Client: The target is an AAA family ATPase from an Anaerolineae bacterium, possibly a single domain of it. The site is mostly helical, with adjoining loops and strands, and my design is a 77-residue minibinder.

Target sequence: MKLVVLYGPPAAGKYTIAKAIAENLGYKLFHNHLTVDLLKNVFEFGSPGFFELSQTIRLLIFERATQQNVTGIVFTFVYEKDVDDNFVRKLIKTVTSNGGEIVFIQIDCEKDELLKRVTDESRKAFKKVRSQEGLLATLNTRNITSAIDFVDSYRIENTNLSVQDTVEKALEIIKAD

Starting binder: NELEDEVKEIEKLFKNFGSRSGSFDEAKNDAFAKSFTEQFLAKKGMEFSGNLKDLSLETAKELREAMEDFAEDFYRQ

In silico complex, binder last:
């Protein structure tokens, strides 16, 4: 199994890019909202243990998918430096110890372009972050734009790229890896 | 009172956002909370005193709703 991890800040276009990659390769798309929506049937969002349970479910799914030789999964992720490192290390161990491969692709985008994109009307239909206040506060106070520095990570800077151009670059990376 | 209850819910939302990956940094949480609140209030033509208890009940409810929507949307990313 190959796990493709697209990571970067909100409004970088990760979901749209991931969907197109998955369709082109015949891979499965795994978005974080799937786990959140599942858990909200039983638990209030942010209740004690909610986020820990969400991470546990994601890791169990990737473990089983690797063991059953699912061809590939595209997973989208907002990485916060230091804060998310333990989850990323567990993700690597889970996939590689079960004989799978993992590819990290950072979608990098300039802050001003992210703030412009976050208000896009199409994001409302997917319940994505649309708050400039929230995104700006996060960008100013938390490190969500760094590459994961303990993996071999590819980088696509997409400030001036179309979604299609970004997808083509990502496909070249995934097919060569 | 009602304002105190809203402020407690707002602080809970900030803490939950700050701890979403299983770790918590109080300084980062405080910086985010201040920045979010300042920007939210600035769009309404208001300045932040530094204390959520100085907000009107109506403004505190609007801030809570705005933060709640953002935190959920962010985590769904």
């Amino acid at each position: 199994m190959k796990l493709v991890v697209l990571y970067g800040p909100p409004a970088a276009g990760k979901y749209t890019i991931a969907k197109a990659i998955a369709e082109n390769l015949g891979y499965k798309l795994f978005h974080n909202h799937l786990t959140v929506d599942l858990l909200k049937n039983v638990f209030e969002f942010g209740s004690p243990g909610f986020f820990e349970l969400s991470q546990t479910i994601r890791l169990l799914i990737f473990e089983r998918a690797t063991q059953q030789n699912v061809t590939g999964i595209v997973f989208t992720f907002v990485y916060e430096k230091d804060v998310d490192d333990n989850f990323v290390r567990k993700l690597i161990k889970t996939v590689t110890s079960n004989g799978g491969e993992i590819v990290f692709i950072q979608i990098d985008c300039e802050k001003d372009e992210l703030l412009k994109r976050v208000t896009d009307e199409s994001r409302k239909a997917f319940k994505k972050v649309r708050s400039q206040e929230g995104l700006l506060a996060t960008l100013n106070t938390r490190n969500i734009t760094s590459a994961i520095d303990f993996v071999d990570s590819y980088r696509i800077e997409n400030t001036n790229l179309s979604v299609q151009d970004t997808v083509e670059k990502a496909l070249e990376i995934i097919k060569a890896d | 009172n009602e304002l105190e209850d809203e402020v407690k819910e707002i602080e809970k939302l900030f803490k939950n956002f700050g701890s979403r990956s299983g770790s918590f940094d109080e300084a980062k949480n405080d910086a985010f909370a201040k920045s979010f609140t300042e920007q939210f209030l600035a769009k309404k033509g208001m300045e932040f005193s530094g204390n959520l208890k100085d907000l009107s009940l109506e403004t505190a409810k609007e801030l809570r709703e705005a933060m709640e929507d953002f935190a959920e949307d962010f985590y769904r990313q």

Consultant: All structures and outcomes here come from computation and are untested by experiment. Each mutant is compared with the template, the best design so far.

Client: Is the F32L mutant predicted to lose affinity for the target?

Consultant: Yes, predicted affinity is lost. In the binder's second helix, F32 rests against target A137 and T138. Leucine keeps T138 and reaches T141 but leaves A137, so it probably covers this surface less well than a flat ring.

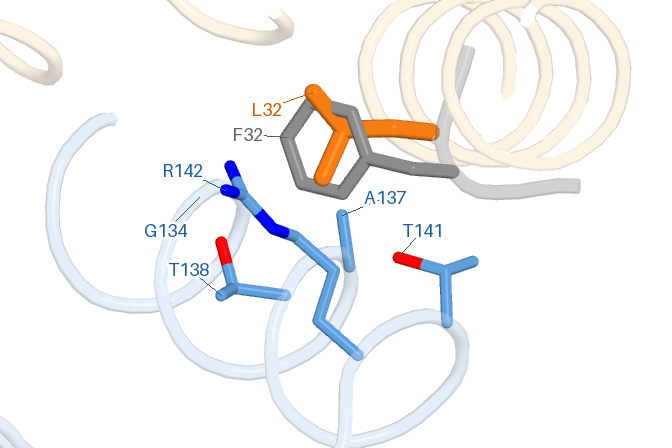
F32L beside target A137, T138 and T141, with the old side chain gray, the new one orange and target residues blue. Each close-up shows one of several predicted models, with close polar atoms joined by dashes; only those that persist from model to model count as bonds in the text.

Client: Is F70Q expected to bind worse?

Consultant: Yes, far worse in the model. F70, in the binder's third helix, lies against target V129 and G134. Glutamine yields no reliable pose, so its contacts are unknown, but a polar amide plausibly suits this nonpolar patch poorly.

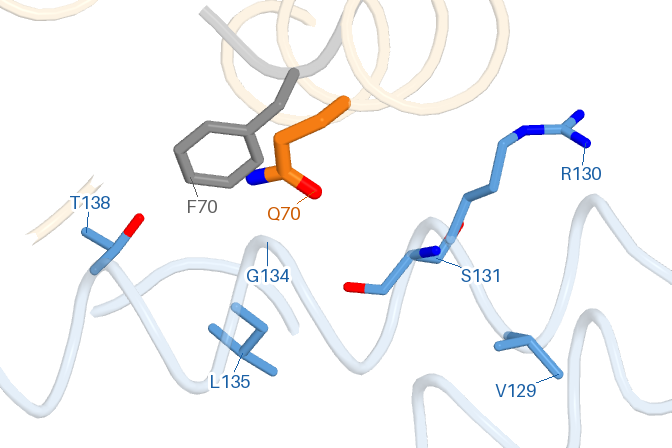
F70Q with target V129, G134 and their neighbours.

Client: Should A71S count as a predicted gain of binding?

Consultant: No, predicted binding is neutral. Alanine and serine alike only graze target F45 from the third helix, leaving the added hydroxyl little to do. The template stays.

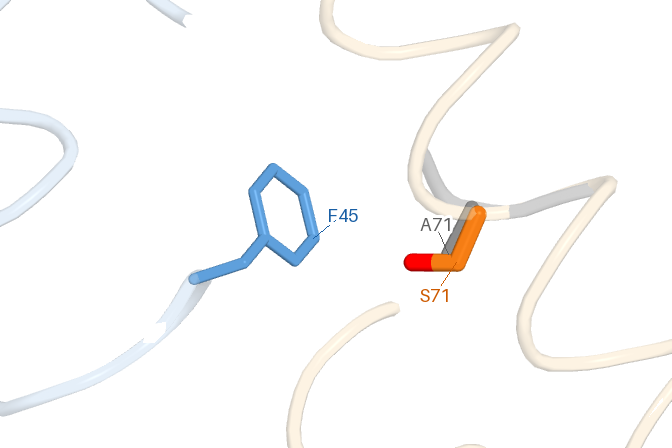
A71S near target F45.

Client: After F17Q, does the modelled binder attach better than before?

Consultant: No, it is predicted to attach less well. F17, in the first helix, only brushes target T138 and R142. Glutamine hydrogen-bonds to R142 through its backbone, while binder N16 and Y75 lose hydrogen bonds to target G46 and R58. Those bonds also vanish in neutral A71S, so the contacts leave the decline unexplained.

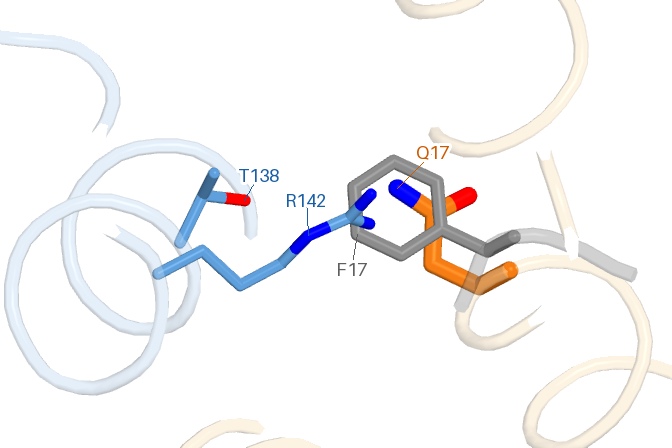
F17Q with target T138 and R142.

Client: Does A31L lose computed affinity?

Consultant: No, computed affinity is preserved. This second-helix position meets target T141 with either side chain, so the extra bulk finds no new partner.

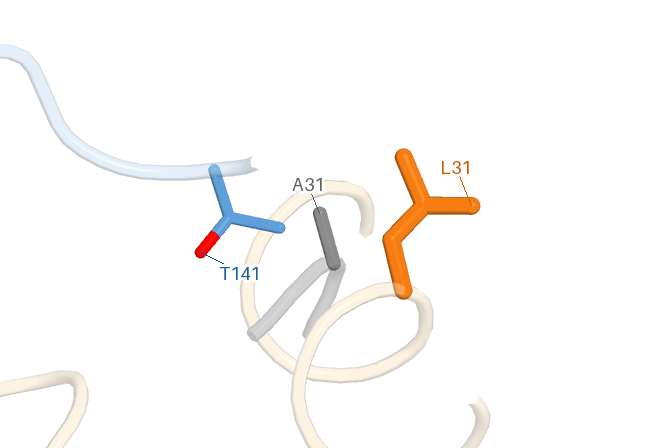
A31L beside target T141.

Client: Is S21P going to bind worse in the model?

Consultant: No, the model has it binding about equally. In the loop after the binder's first helix, S21 touches target V83 and hydrogen-bonds to D84. Proline has no hydroxyl and settles against target F51 instead, apparently an even trade.

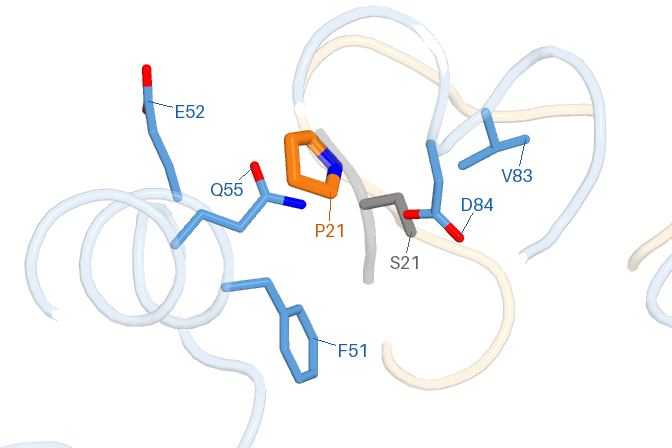
S21P with target F51, V83 and D84.

Client: Should A31Y be considered a predicted gain-of-binding mutant?

Consultant: No, predicted binding is neutral. Tyrosine contacts target T141 just as alanine and leucine do, suggesting that this position has room for bulk but does not reward it.

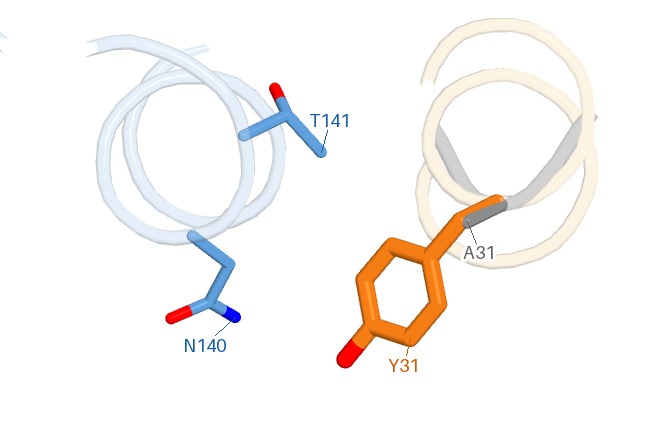
A31Y near target N140 and T141, with the old binder laid onto the new pose.

Client: With F36V, is the binder expected to attach better?

Consultant: No, it is expected to attach less well. From the second helix, F36 presses against target E133 and G134. Glycine has no side chain, which lets a ring lie close to the backbone. Valine only skims these residues and A137, probably because it is too short.

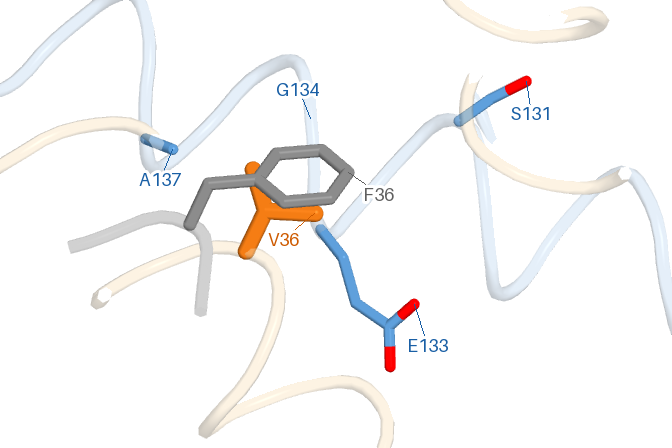
F36V with target E133, G134 and A137.

Client: Does F32W lose predicted affinity?

Consultant: Yes, predicted affinity falls. Tryptophan retains target A137 and T138 and adds a hydrogen bond to T138, but binder E72 and Y75 lose contact with target F45 and V36. Since leucine also fares worse, phenylalanine's size and shape seem to fit best of the three.

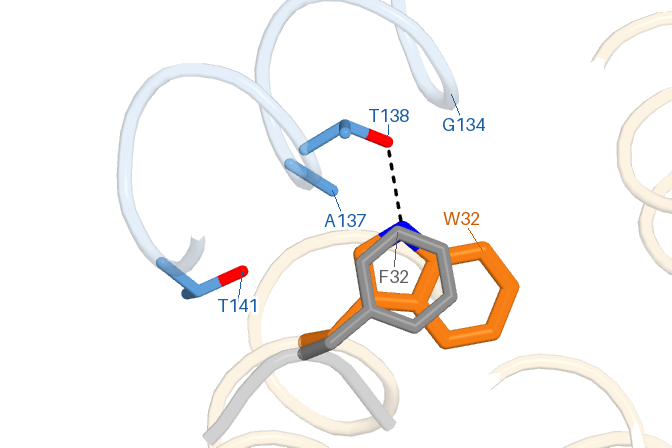
F32W beside target A137 and T138.

Client: Is Q39S expected to bind worse?

Consultant: No, about equally, by prediction. Q39, in the second helix, touches target E133 and L136. The shorter serine keeps only E133, which suggests that glutamine gains little from meeting L136.

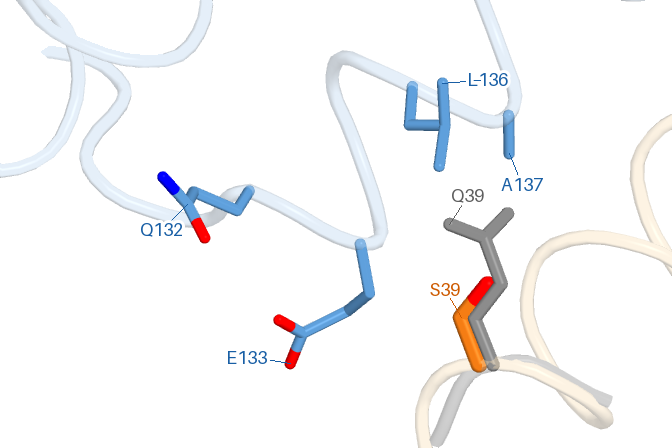
Q39S with target E133 and L136.

Client: Should R76A count as a computed gain of binding?

Consultant: No, computed binding is neutral. At the end of the third helix, R76 forms a salt bridge with target D37, touches H33 and V36, and shares a backbone hydrogen bond with H33. Alanine merely touches H33. Binder Q77 gains backbone hydrogen bonds to target N32 and T76, which may compensate.

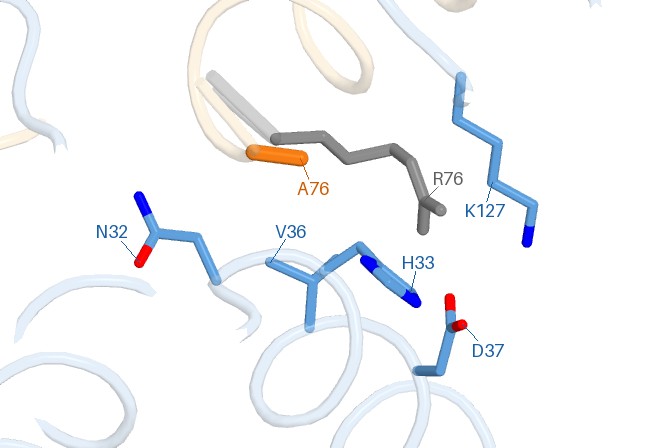
R76A with target H33, V36 and D37.

Client: After S23A, does the modelled binder attach better?

Consultant: No, modelled attachment is about as before. In the binder's loop, serine grazes target V83 and alanine sits more snugly against it. A methyl suits valine, but the added contact is presumably too small to matter.

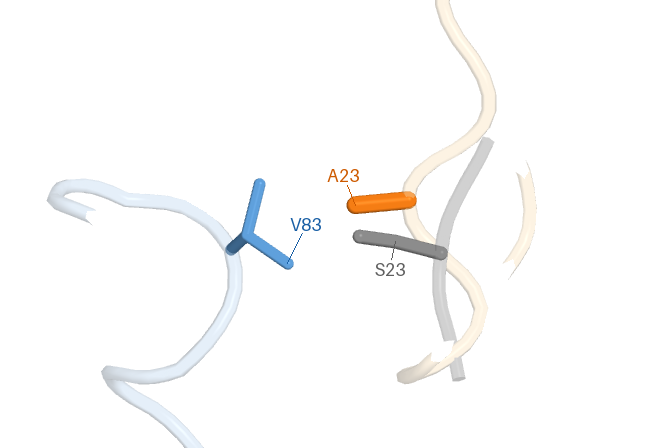
S23A beside target V83.

Client: Is Q39L predicted to lose affinity?

Consultant: No, it gains predicted affinity. Leucine keeps glutamine's contacts with target E133 and L136 and adds A137. A hydrophobic side chain likely matches L136 and A137 better than polar glutamine or serine. This mutant becomes the template.

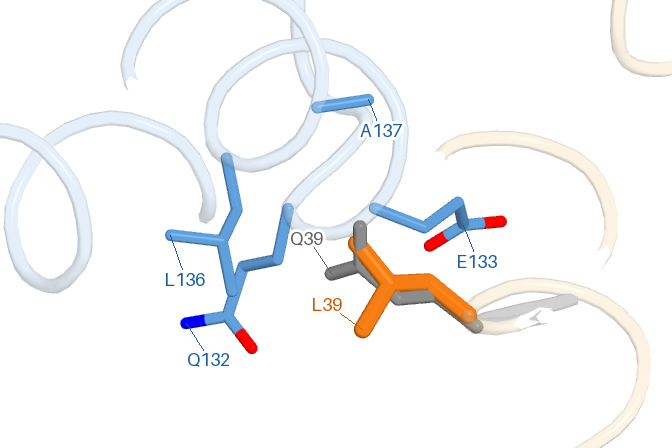
Q39L with target E133, L136 and A137.

Client: On that template, is K28Q expected to bind worse?

Consultant: Yes, worse in the model. Binder K28, in the second helix, lightly touches target E80, V83, T141 and R142. Glutamine hydrogen-bonds to E80 and leans on R142, but binder E72, F74 and Y75 lose packing against target K40, I144 and V36, respectively. Those distant losses may outweigh the local gain, so lysine stays.

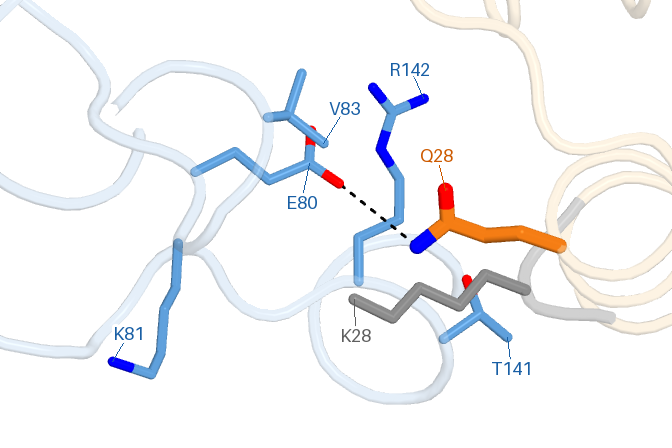
K28Q with target E80, V83, T141 and R142.

Client: Should A71S, now alongside L39, be considered a predicted gain of binding?

Consultant: Yes, it gains predicted binding and becomes the template. Serine still only grazes target F45, as alanine does, while binder K43 gains contact with target E133. The contacts do not explain why a replacement that is neutral on the starting design helps here.

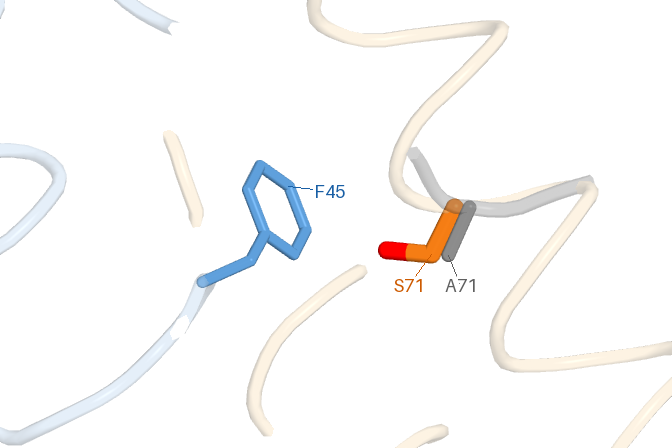
A71S near target F45.

Client: Which design is best overall?

Consultant: The one carrying Q39L and A71S. Its modelled interface is confident, and it is predicted to bind far better than the start.

Final binder: NELEDEVKEIEKLFKNFGSRSGSFDEAKNDAFAKSFTELFLAKKGMEFSGNLKDLSLETAKELREAMEDFSEDFYRQ

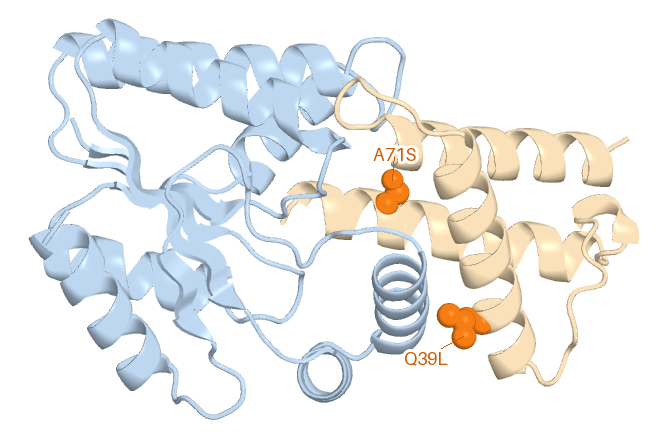
The final complex, with the target pale blue, the binder pale orange and the side chains that differ from the start as orange spheres.

Client: What does this target want from a binder?

Consultant: The predictions favor nonpolar cover along the target helix running through E133 to T138: phenylalanine at binder positions 32, 36 and 70, and leucine at 39. Serine at 71 is favored alongside that leucine.

Binder F74 meets target P10, V78, T138 and I144, while Y75 lies among target V36, F45 and F51 and hydrogen-bonds to S54. Binder R20 and E72 form salt bridges with target E80 and K40. These look worth keeping, though no mutant tests them. Binder positions 21, 23, 31 and 76 tolerate the replacements tried.

The predictions argue against leucine or tryptophan at binder position 32, valine at 36, and glutamine at 17, 28 and especially 70. A new hydrogen bond alone is no assurance of a predicted gain.